# Side-chain replacements in an antibody Fv against a plasmid stabilization protein

Target, a plasmid stabilization protein from Flavobacteriales: MGYKLQISEAADSDITHAIAYYEHIRKGLSIDFELCLEEGYADILRTPLGYQYRYEEVRVKFIRRFPFGIHYLVEGTDIYVLSVFHTSQNPKKWTNRLSSE

Starting Fv: VH: DVQLQESGPGLVKPSQSLSLTCTVTGYSITSGHPWNWIRQFPGNELEWMGYIYSDGDTNYNPSLKSRISITRDTSKNQFFLQLNPVTTEDTATYYCARLNIDDGAFDYWGQGTLVTVSA VL: DIKMTQSPSLMSASPGEKVTMTCSASSSVRLLYWYQQKPRSSPKPWIYLASNLMSGVPARFSGSGSGTSYSLTISSMEAEDAATYYCQQKSGGTSTFGAGTKLEIK

Computed backbone of the complex, before any changes:
Amino acid sequence: MGYKLQISEAADSDITHAIAYYEHIRKGLSIDFELCLEEGYADILRTPLGYQYRYEEVRVKFIRRFPFGIHYLVEGTDIYVLSVFHTSQNPKKWTNRLSSE
Amino acid sequence: DVQLQESGPGLVKPSQSLSLTCTVTGYSITSGHPWNWIRQFPGNELEWMGYIYSDGDTNYNPSLKSRISITRDTSKNQFFLQLNPVTTEDTATYYCARLNIDDGAFDYWGQGTLVTVSA
Amino acid sequence: DIKMTQSPSLMSASPGEKVTMTCSASSSVRLLYWYQQKPRSSPKPWIYLASNLMSGVPARFSGSGSGTSYSLTISSMEAEDAATYYCQQKSGGTSTFGAGTKLEIK
């Protein structure tokens, strides 16, 4: 089954903020974050239904090396990335995004 | 209440070393955030020179890397710029600035100090 | 090396006019910032990460764009908005500023 992964505007903003943070800590660290994020997307595409539910139908894939989770929905063959949150962030942030869709 | 203040000589001769101090009050330079030097040339062009991070790591503009050194004295809550050697093309207003690591903006700036490089 | 080109270099606007200025990058950038500078003052952060207003920035300001093309817009010019505006990108551990757009009140 061919899945299509889409990154929401809100999740793209989360990613931009994370990249900004790692860009300013150490040279090259933001690139490493992006690579680990891309691995996470690839893992989701291989097994979209294999990762743990967080709330309702929202699933989470934690990426390697960095304390972040990719929060996503699966509807048919479409995968919607809702957020990319630091593991200590309040999950209520992405439930608010669901209600504003 | 975060304040930054540049100090140092306003006149430096070509081929010599430029040395500036940034004194920070209201925030510890070891508590987070990169601490930066930025200069503005007489034509108003801005150039980021480099930073020292709260752990002491440095990162420099590649155009300056053979001439620049940024260091700090955490006991005085100060960080320093050394540019060696200088030419007349290094005449500029020098700012120190804090980069807010959360959003990447330079949120606090000193008032700036003019350094003229002249024989 | 990413070159930032701001256009126009100089512009004027009457009170109430909509103002738009642009910032172009020689290659795609993700981290884009705007600064306001008035004469004899240090630059102030104005817009961070392309579209987010710094605290205290009037709501008439907005930022937009992605990739290689970004803009700053003032929906209705006020006299206090006369300043030079700089865009800035960050990538690869370095920072690059544009040459600035000077905005004058007519």

The Fv sits on a helical stretch of the target, from Asp12 to Ile25. Light Arg30 forms a salt bridge with Asp12, light Leu31 and Leu49 lie along the helix, and the backbones of light Gly92 and Gly93 hydrogen-bond to Glu23. Heavy Leu99, heavy Ile101 and light Lys90 surround His24.

Binder residues are marked heavy or light and numbered sequentially along each chain, and unmarked residues belong to the target. All structures and binding changes are computed, not measured. Each variant is compared with the baseline, the best design so far.

## Light arginine 30 to asparagine, leucine 49 to tyrosine and threonine 94 to phenylalanine

This variant is predicted to impair binding severely and is dropped. It cannot be placed reliably on the target. Asparagine cannot reproduce the salt bridge of light Arg30, one possible cause among the three replacements.

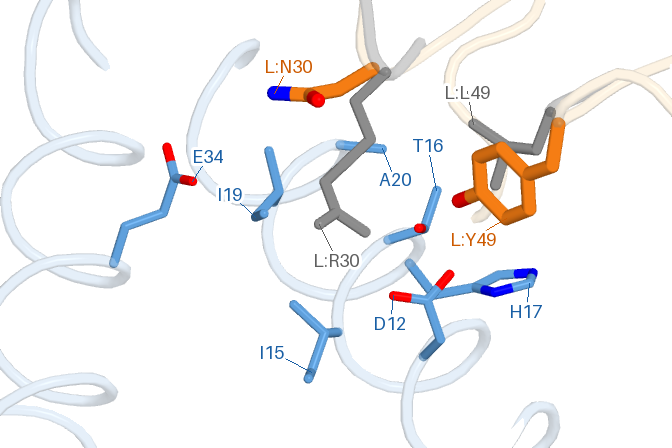
Light Asn30 and Tyr49, overlaid on the baseline pose near Asp12, Thr16 and His17, with old side chains gray, new ones orange and target residues blue. The close-ups each come from a single predicted structure, whose polar contacts are dashed; the text counts only contacts that most of the models share.

## Heavy glycine 104 to phenylalanine; light glycine 92 to threonine

Predicted binding is greatly reduced, and the baseline stands. No dependable pose emerges. Heavy Gly104 grazes His24 in the baseline, so a ring may not fit there, although light Thr92 could also disturb the backbone bond to Glu23.

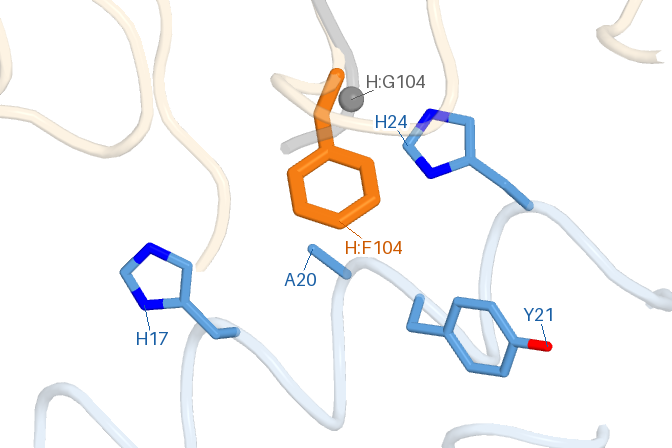
Heavy glycine 104 to phenylalanine, beside Ala20, Tyr21 and His24.

## Heavy isoleucine 101 to leucine; light arginine 30 to threonine and tyrosine 48 to histidine

The result is a much poorer predicted binder and is set aside. Its placement is uncertain. The heavy replacement is conservative and light Tyr48 only brushes His17, so suspicion falls again on losing light Arg30.

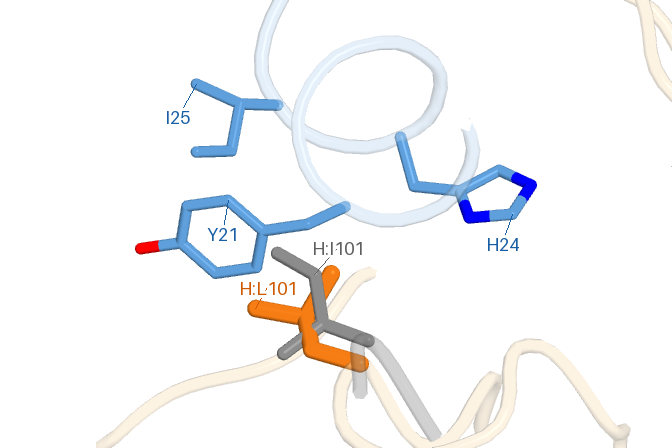
Heavy isoleucine 101 to leucine, overlaid on the baseline pose by Tyr21, His24 and Ile25.

## Light serine 91 to lysine and glycine 93 to proline

This pair is expected to reduce affinity sharply and is not kept. The model finds no convincing pose. Proline lacks an amide hydrogen and restricts the backbone, which may spoil the bond light Gly93 makes to Glu23.

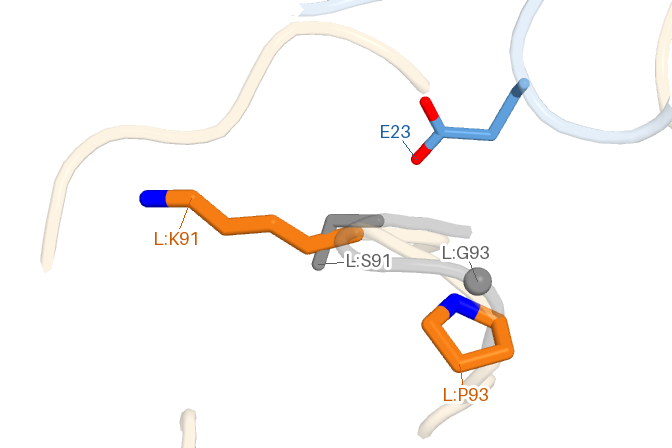
Light Lys91 and Pro93 near Glu23.

## Heavy proline 34 to threonine, tyrosine 51 to arginine and isoleucine 101 to alanine

These replacements are predicted to improve binding and become the baseline. Heavy Thr34 now rests against His24, heavy Ala101 keeps His24 but releases Tyr21 and Ile25, and heavy Arg51 finds no steady partner. Light Gly92 loses its bond to Glu23, while heavy Tyr53 gains His24, Arg26 and Lys27. That reach onto the target loop may explain the gain.

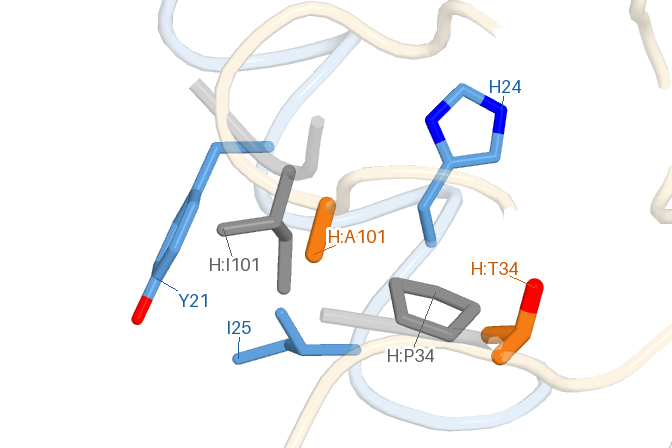
Heavy Thr34 and Ala101 with Tyr21, His24 and Ile25.

## Heavy aspartate 103 to arginine; light lysine 90 to serine

Predicted binding is improved, and both replacements carry forward. Heavy Arg103 only skims Ala20, and light Ser90 touches His24 less than lysine does. However, light Gly92 recovers its bond to Glu23 and heavy Asn59 meets Lys27, so the smaller serine may let the interface settle.

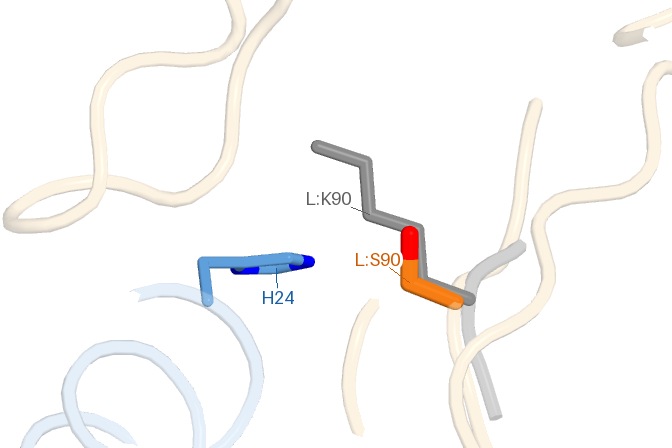
Light lysine 90 to serine, beside His24.

## Heavy tyrosine 53 to phenylalanine and serine 54 to threonine; light leucine 49 to threonine

This combination is expected to hurt badly, leaving the baseline in place. Heavy Phe53 trades His24 for Ile25, heavy Thr54 has no steady contact, and heavy Asp57 leaves Lys27. Light Thr49 keeps Thr16 but loses His17 and Ala20, suggesting that it is too short for this patch.

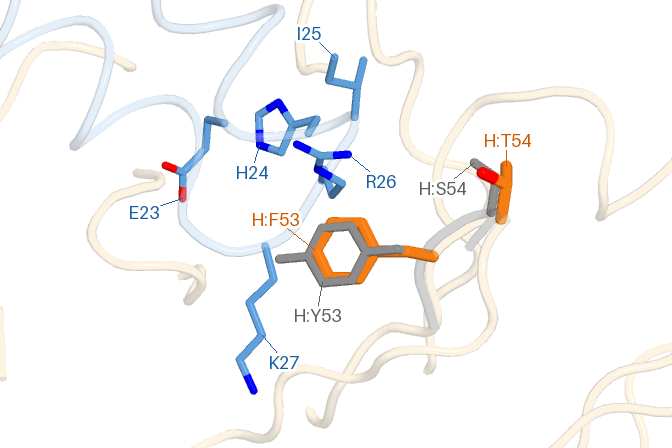
Heavy Phe53 and Thr54 near His24, Ile25, Arg26 and Lys27.

## Heavy glycine 32 to aspartate, leucine 99 to threonine and phenylalanine 106 to leucine; light glycine 92 to aspartate

This set is expected to enhance affinity and forms the new baseline. Heavy Asp32 reaches Ile25, heavy Thr99 and light Asp92 preserve the earlier contacts, and heavy Leu106 stays off the target. Heavy Thr34 switches from packing against His24 to hydrogen-bonding its backbone, heavy Arg51 forms a salt bridge with Glu23, and heavy Ser54 bonds to Arg26. These polar links may underlie the gain, but no single replacement can be credited.

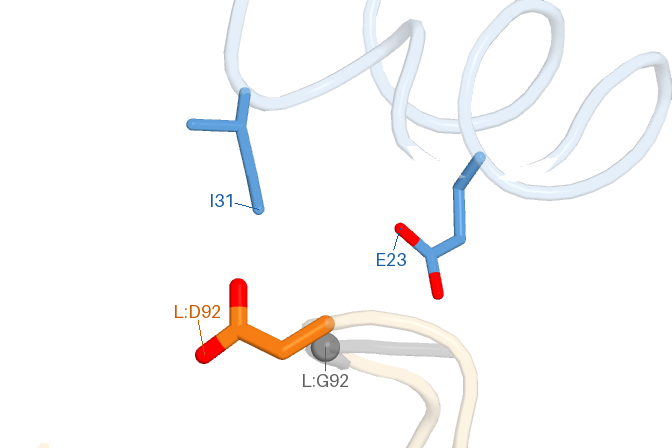
Light glycine 92 to aspartate, near Glu23 and Ile31.

## Heavy aspartate 32 to glycine and threonine 34 to asparagine

Predicted binding is essentially unchanged, so the baseline stays. Heavy Asn34 keeps the bond to the His24 backbone, while heavy Gly32 only grazes Ile25. The heavy Arg51 salt bridge and the heavy Ser54 and Asp55 contacts with Arg26 disappear, and the contacts do not explain why this costs so little.

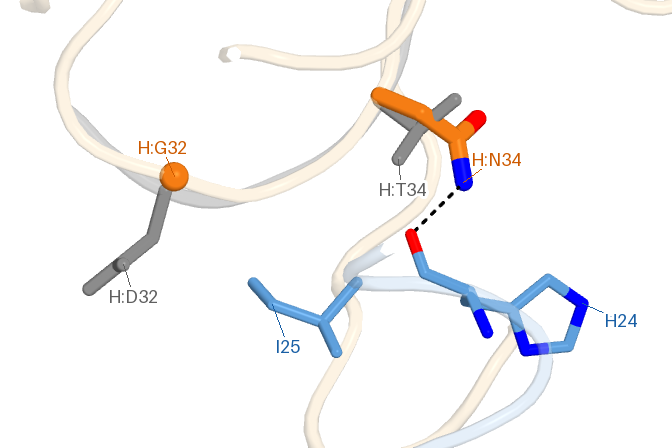
Heavy Gly32 and Asn34 beside His24 and Ile25.

## Heavy glycine 104 to aspartate; light tyrosine 48 to phenylalanine and glycine 93 to serine

A far poorer predicted binder results and is discarded. Heavy Asp104 presses against Ala20, light Phe48 leaves His17, and light Ser93 loses the bond to Glu23. Light Ser90 gains a bond to Glu23, but the heavy-chain hydrogen bonds to His24 and Arg26 break. Side chains at either glycine may displace the Fv.

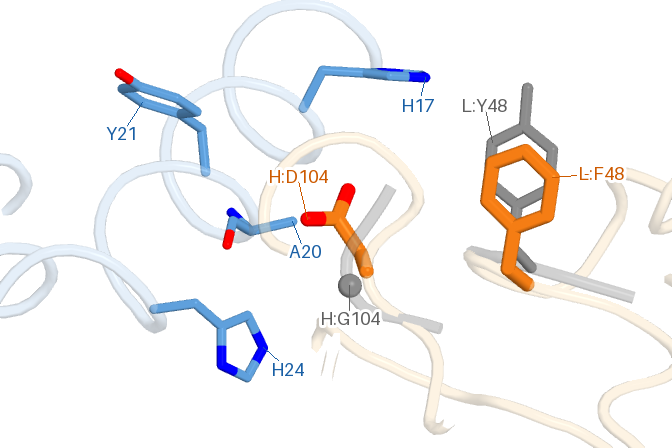
Heavy Asp104 and light Phe48 with His17, Ala20, Tyr21 and His24.

## Heavy serine 54 to alanine, asparagine 59 to tyrosine and aspartate 102 to arginine; light arginine 30 to tyrosine

These replacements are predicted to impair binding heavily and are left behind. The pose is unreliable. Alanine lacks the hydroxyl that bonds to Arg26, and tyrosine lacks the charge that pairs with Asp12, so both ends of the site may suffer.

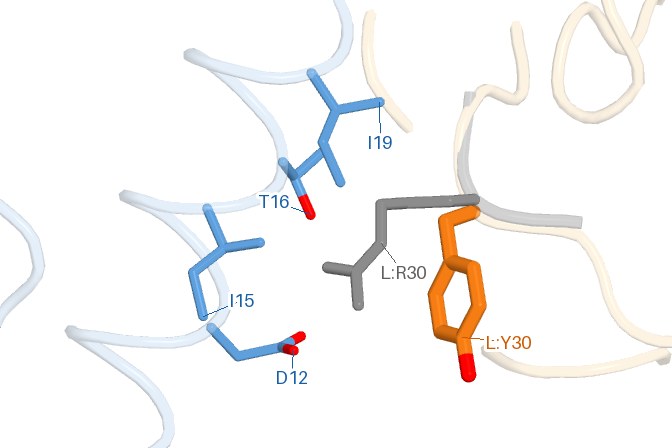
Light arginine 30 to tyrosine, overlaid on the baseline pose by Asp12, Thr16 and Ile19.

## Light tyrosine 33 to asparagine and serine 91 to tyrosine

Predicted affinity stays about level, and the baseline is retained. Light Asn33 gives up faint contacts with Ala20 and His24, while light Tyr91 reaches Ile31. Heavy Ala101 gains a backbone bond to Tyr21, but heavy Thr34 and light Ser90 lose their bonds to His24. The gains and losses may cancel.

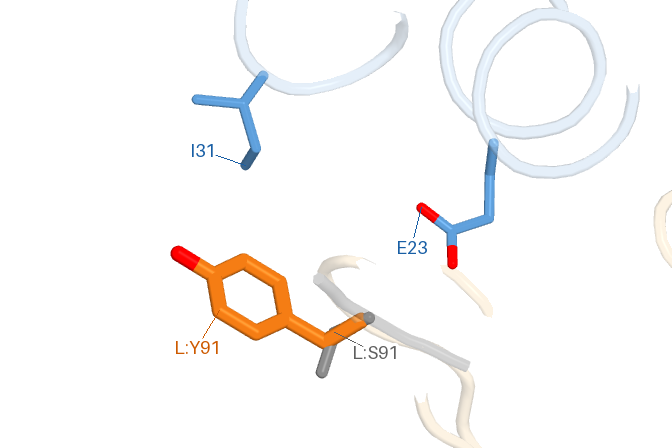
Light serine 91 to tyrosine, near Glu23 and Ile31.

## Heavy glycine 104 to leucine; light leucine 49 to phenylalanine

Predicted binding is strongly reduced, so neither is kept. Light Phe49 touches the same residues as leucine, and heavy Leu104 adds packing against Ala20 and His24. Yet heavy Thr34, Arg51 and Ser54 lose their polar links, as though the added bulk props the heavy chain away.

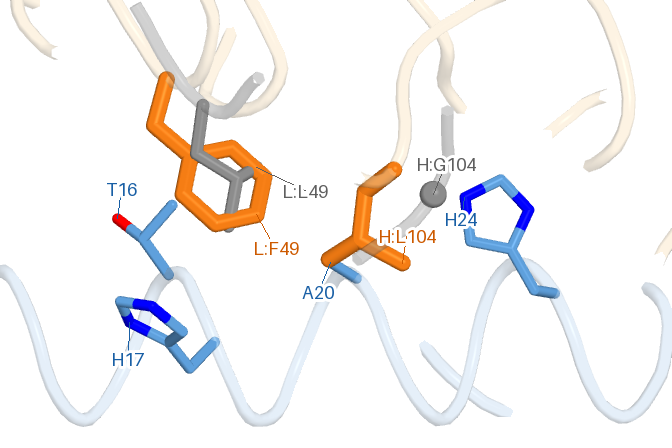
Heavy Leu104 and light Phe49 along Thr16, His17, Ala20 and His24.

## Heavy aspartate 57 to isoleucine and glycine 104 to leucine; light tyrosine 33 to valine

This variant is expected to hurt considerably and is dropped. No trustworthy pose is found. Heavy Ile57 removes an acid beside Lys27, but the recurring feature is a side chain at heavy 104, which again suggests crowding.

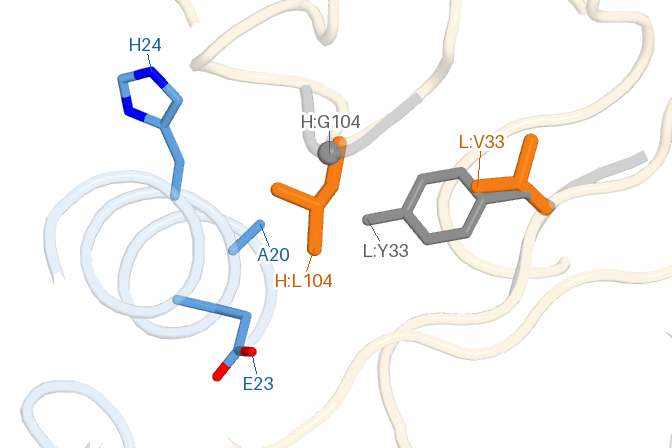
Heavy Leu104 and light Val33 near Ala20, Glu23 and His24.

## Heavy aspartate 55 to tyrosine, threonine 58 to aspartate and asparagine 59 to tryptophan

The trio is expected to reduce affinity greatly, and the baseline holds. Heavy Tyr55 forfeits the salt bridge to Arg26, and heavy Asp58 loses the backbone bond to Lys27. Heavy Trp59 still touches Lys27, but heavy Ser54 and Asp57 disengage. This basic loop appears to favor the original small polar partners.

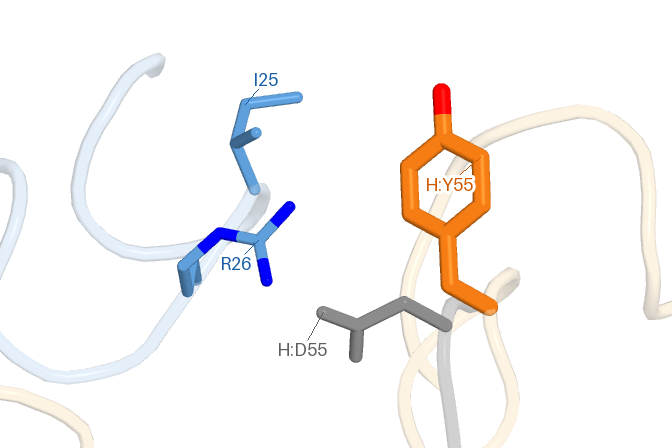
Heavy aspartate 55 to tyrosine, beside Ile25 and Arg26.

## Light serine 91 to lysine and aspartate 92 to arginine

Predicted binding is about the same, and the pair is not adopted. Light Lys91 merely brushes Glu23, and light Ser90 loses its bond to His24. Light Arg92 keeps the backbone bond to Glu23 and adds Ile31, so charge seems to matter little here. Tolerance of light Lys91 also points to proline as the likelier problem in the earlier pairing.

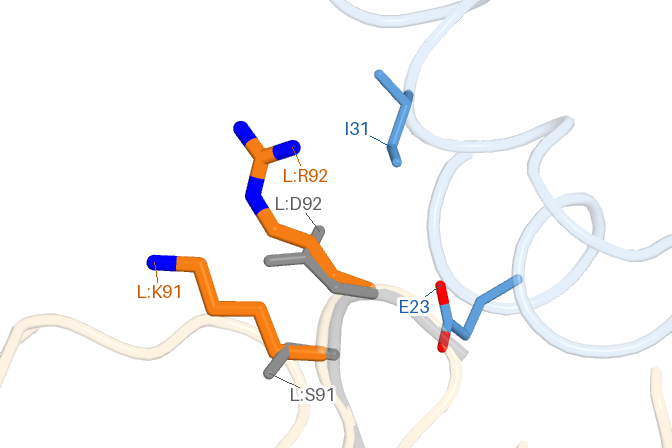
Light Lys91 and Arg92 near Glu23 and Ile31.

## Heavy tyrosine 53 to phenylalanine and alanine 101 to phenylalanine

The predicted binder is neither better nor poorer, so the baseline remains. Heavy Phe53 keeps the tyrosine's partners and adds Ile25, while heavy Phe101 holds Tyr21 and Ile25 but loses His24. The hydroxyl at heavy 53 seems dispensable, which suggests that its earlier companions, heavy Thr54 or light Thr49, caused that loss.

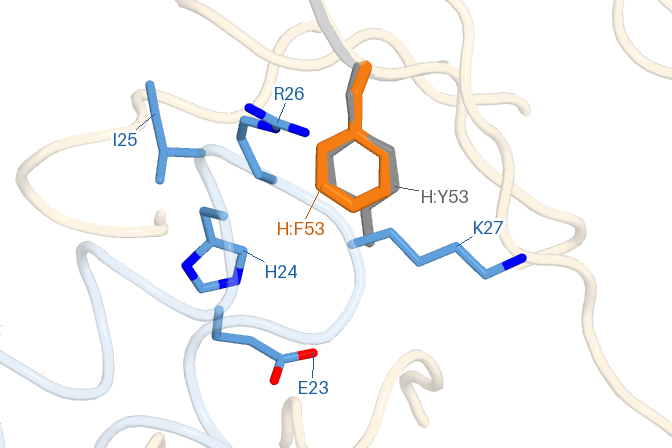
Heavy tyrosine 53 to phenylalanine, with His24, Ile25, Arg26 and Lys27.

## The resulting design

The best design is a far better predicted binder than the start, with a confidently modelled interface. It carries heavy Asp32, Thr34, Arg51, Thr99, Ala101, Arg103 and Leu106, plus light Ser90 and Asp92.

Final Fv: VH: DVQLQESGPGLVKPSQSLSLTCTVTGYSITSDHTWNWIRQFPGNELEWMGRIYSDGDTNYNPSLKSRISITRDTSKNQFFLQLNPVTTEDTATYYCARTNADRGALDYWGQGTLVTVSA VL: DIKMTQSPSLMSASPGEKVTMTCSASSSVRLLYWYQQKPRSSPKPWIYLASNLMSGVPARFSGSGSGTSYSLTISSMEAEDAATYYCQQSSDGTSTFGAGTKLEIK

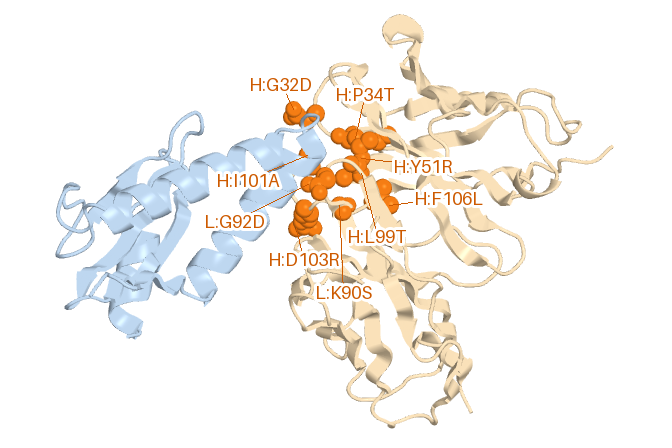
The final complex, with the target pale blue, the binder pale orange and side chains that differ from the start as orange spheres.

## What the target wants

Every variant combines replacements, so preferences at single positions are inferences. Along the helix, the predictions favor arginine at light 30 for Asp12 and Thr16, and leucine at light 49 against Thr16, His17 and Ala20. Around Glu23 and His24, they favor glycine at light 93, a small polar residue at light 90 and a hydrogen-bonding side chain at heavy 34. At the Arg26 and Lys27 loop, they favor an aromatic ring at heavy 53 amid polar and acidic partners, notably heavy Ser54, Asp55 and Asp57.

Light 91, light 92 and heavy 101 appear more permissive. The predictions argue against replacing light Arg30, Leu49 or Gly93, putting bulky hydrophobic residues in place of the loop's polar partners, or adding a side chain at heavy 104, where extra contact comes with poorer predicted binding.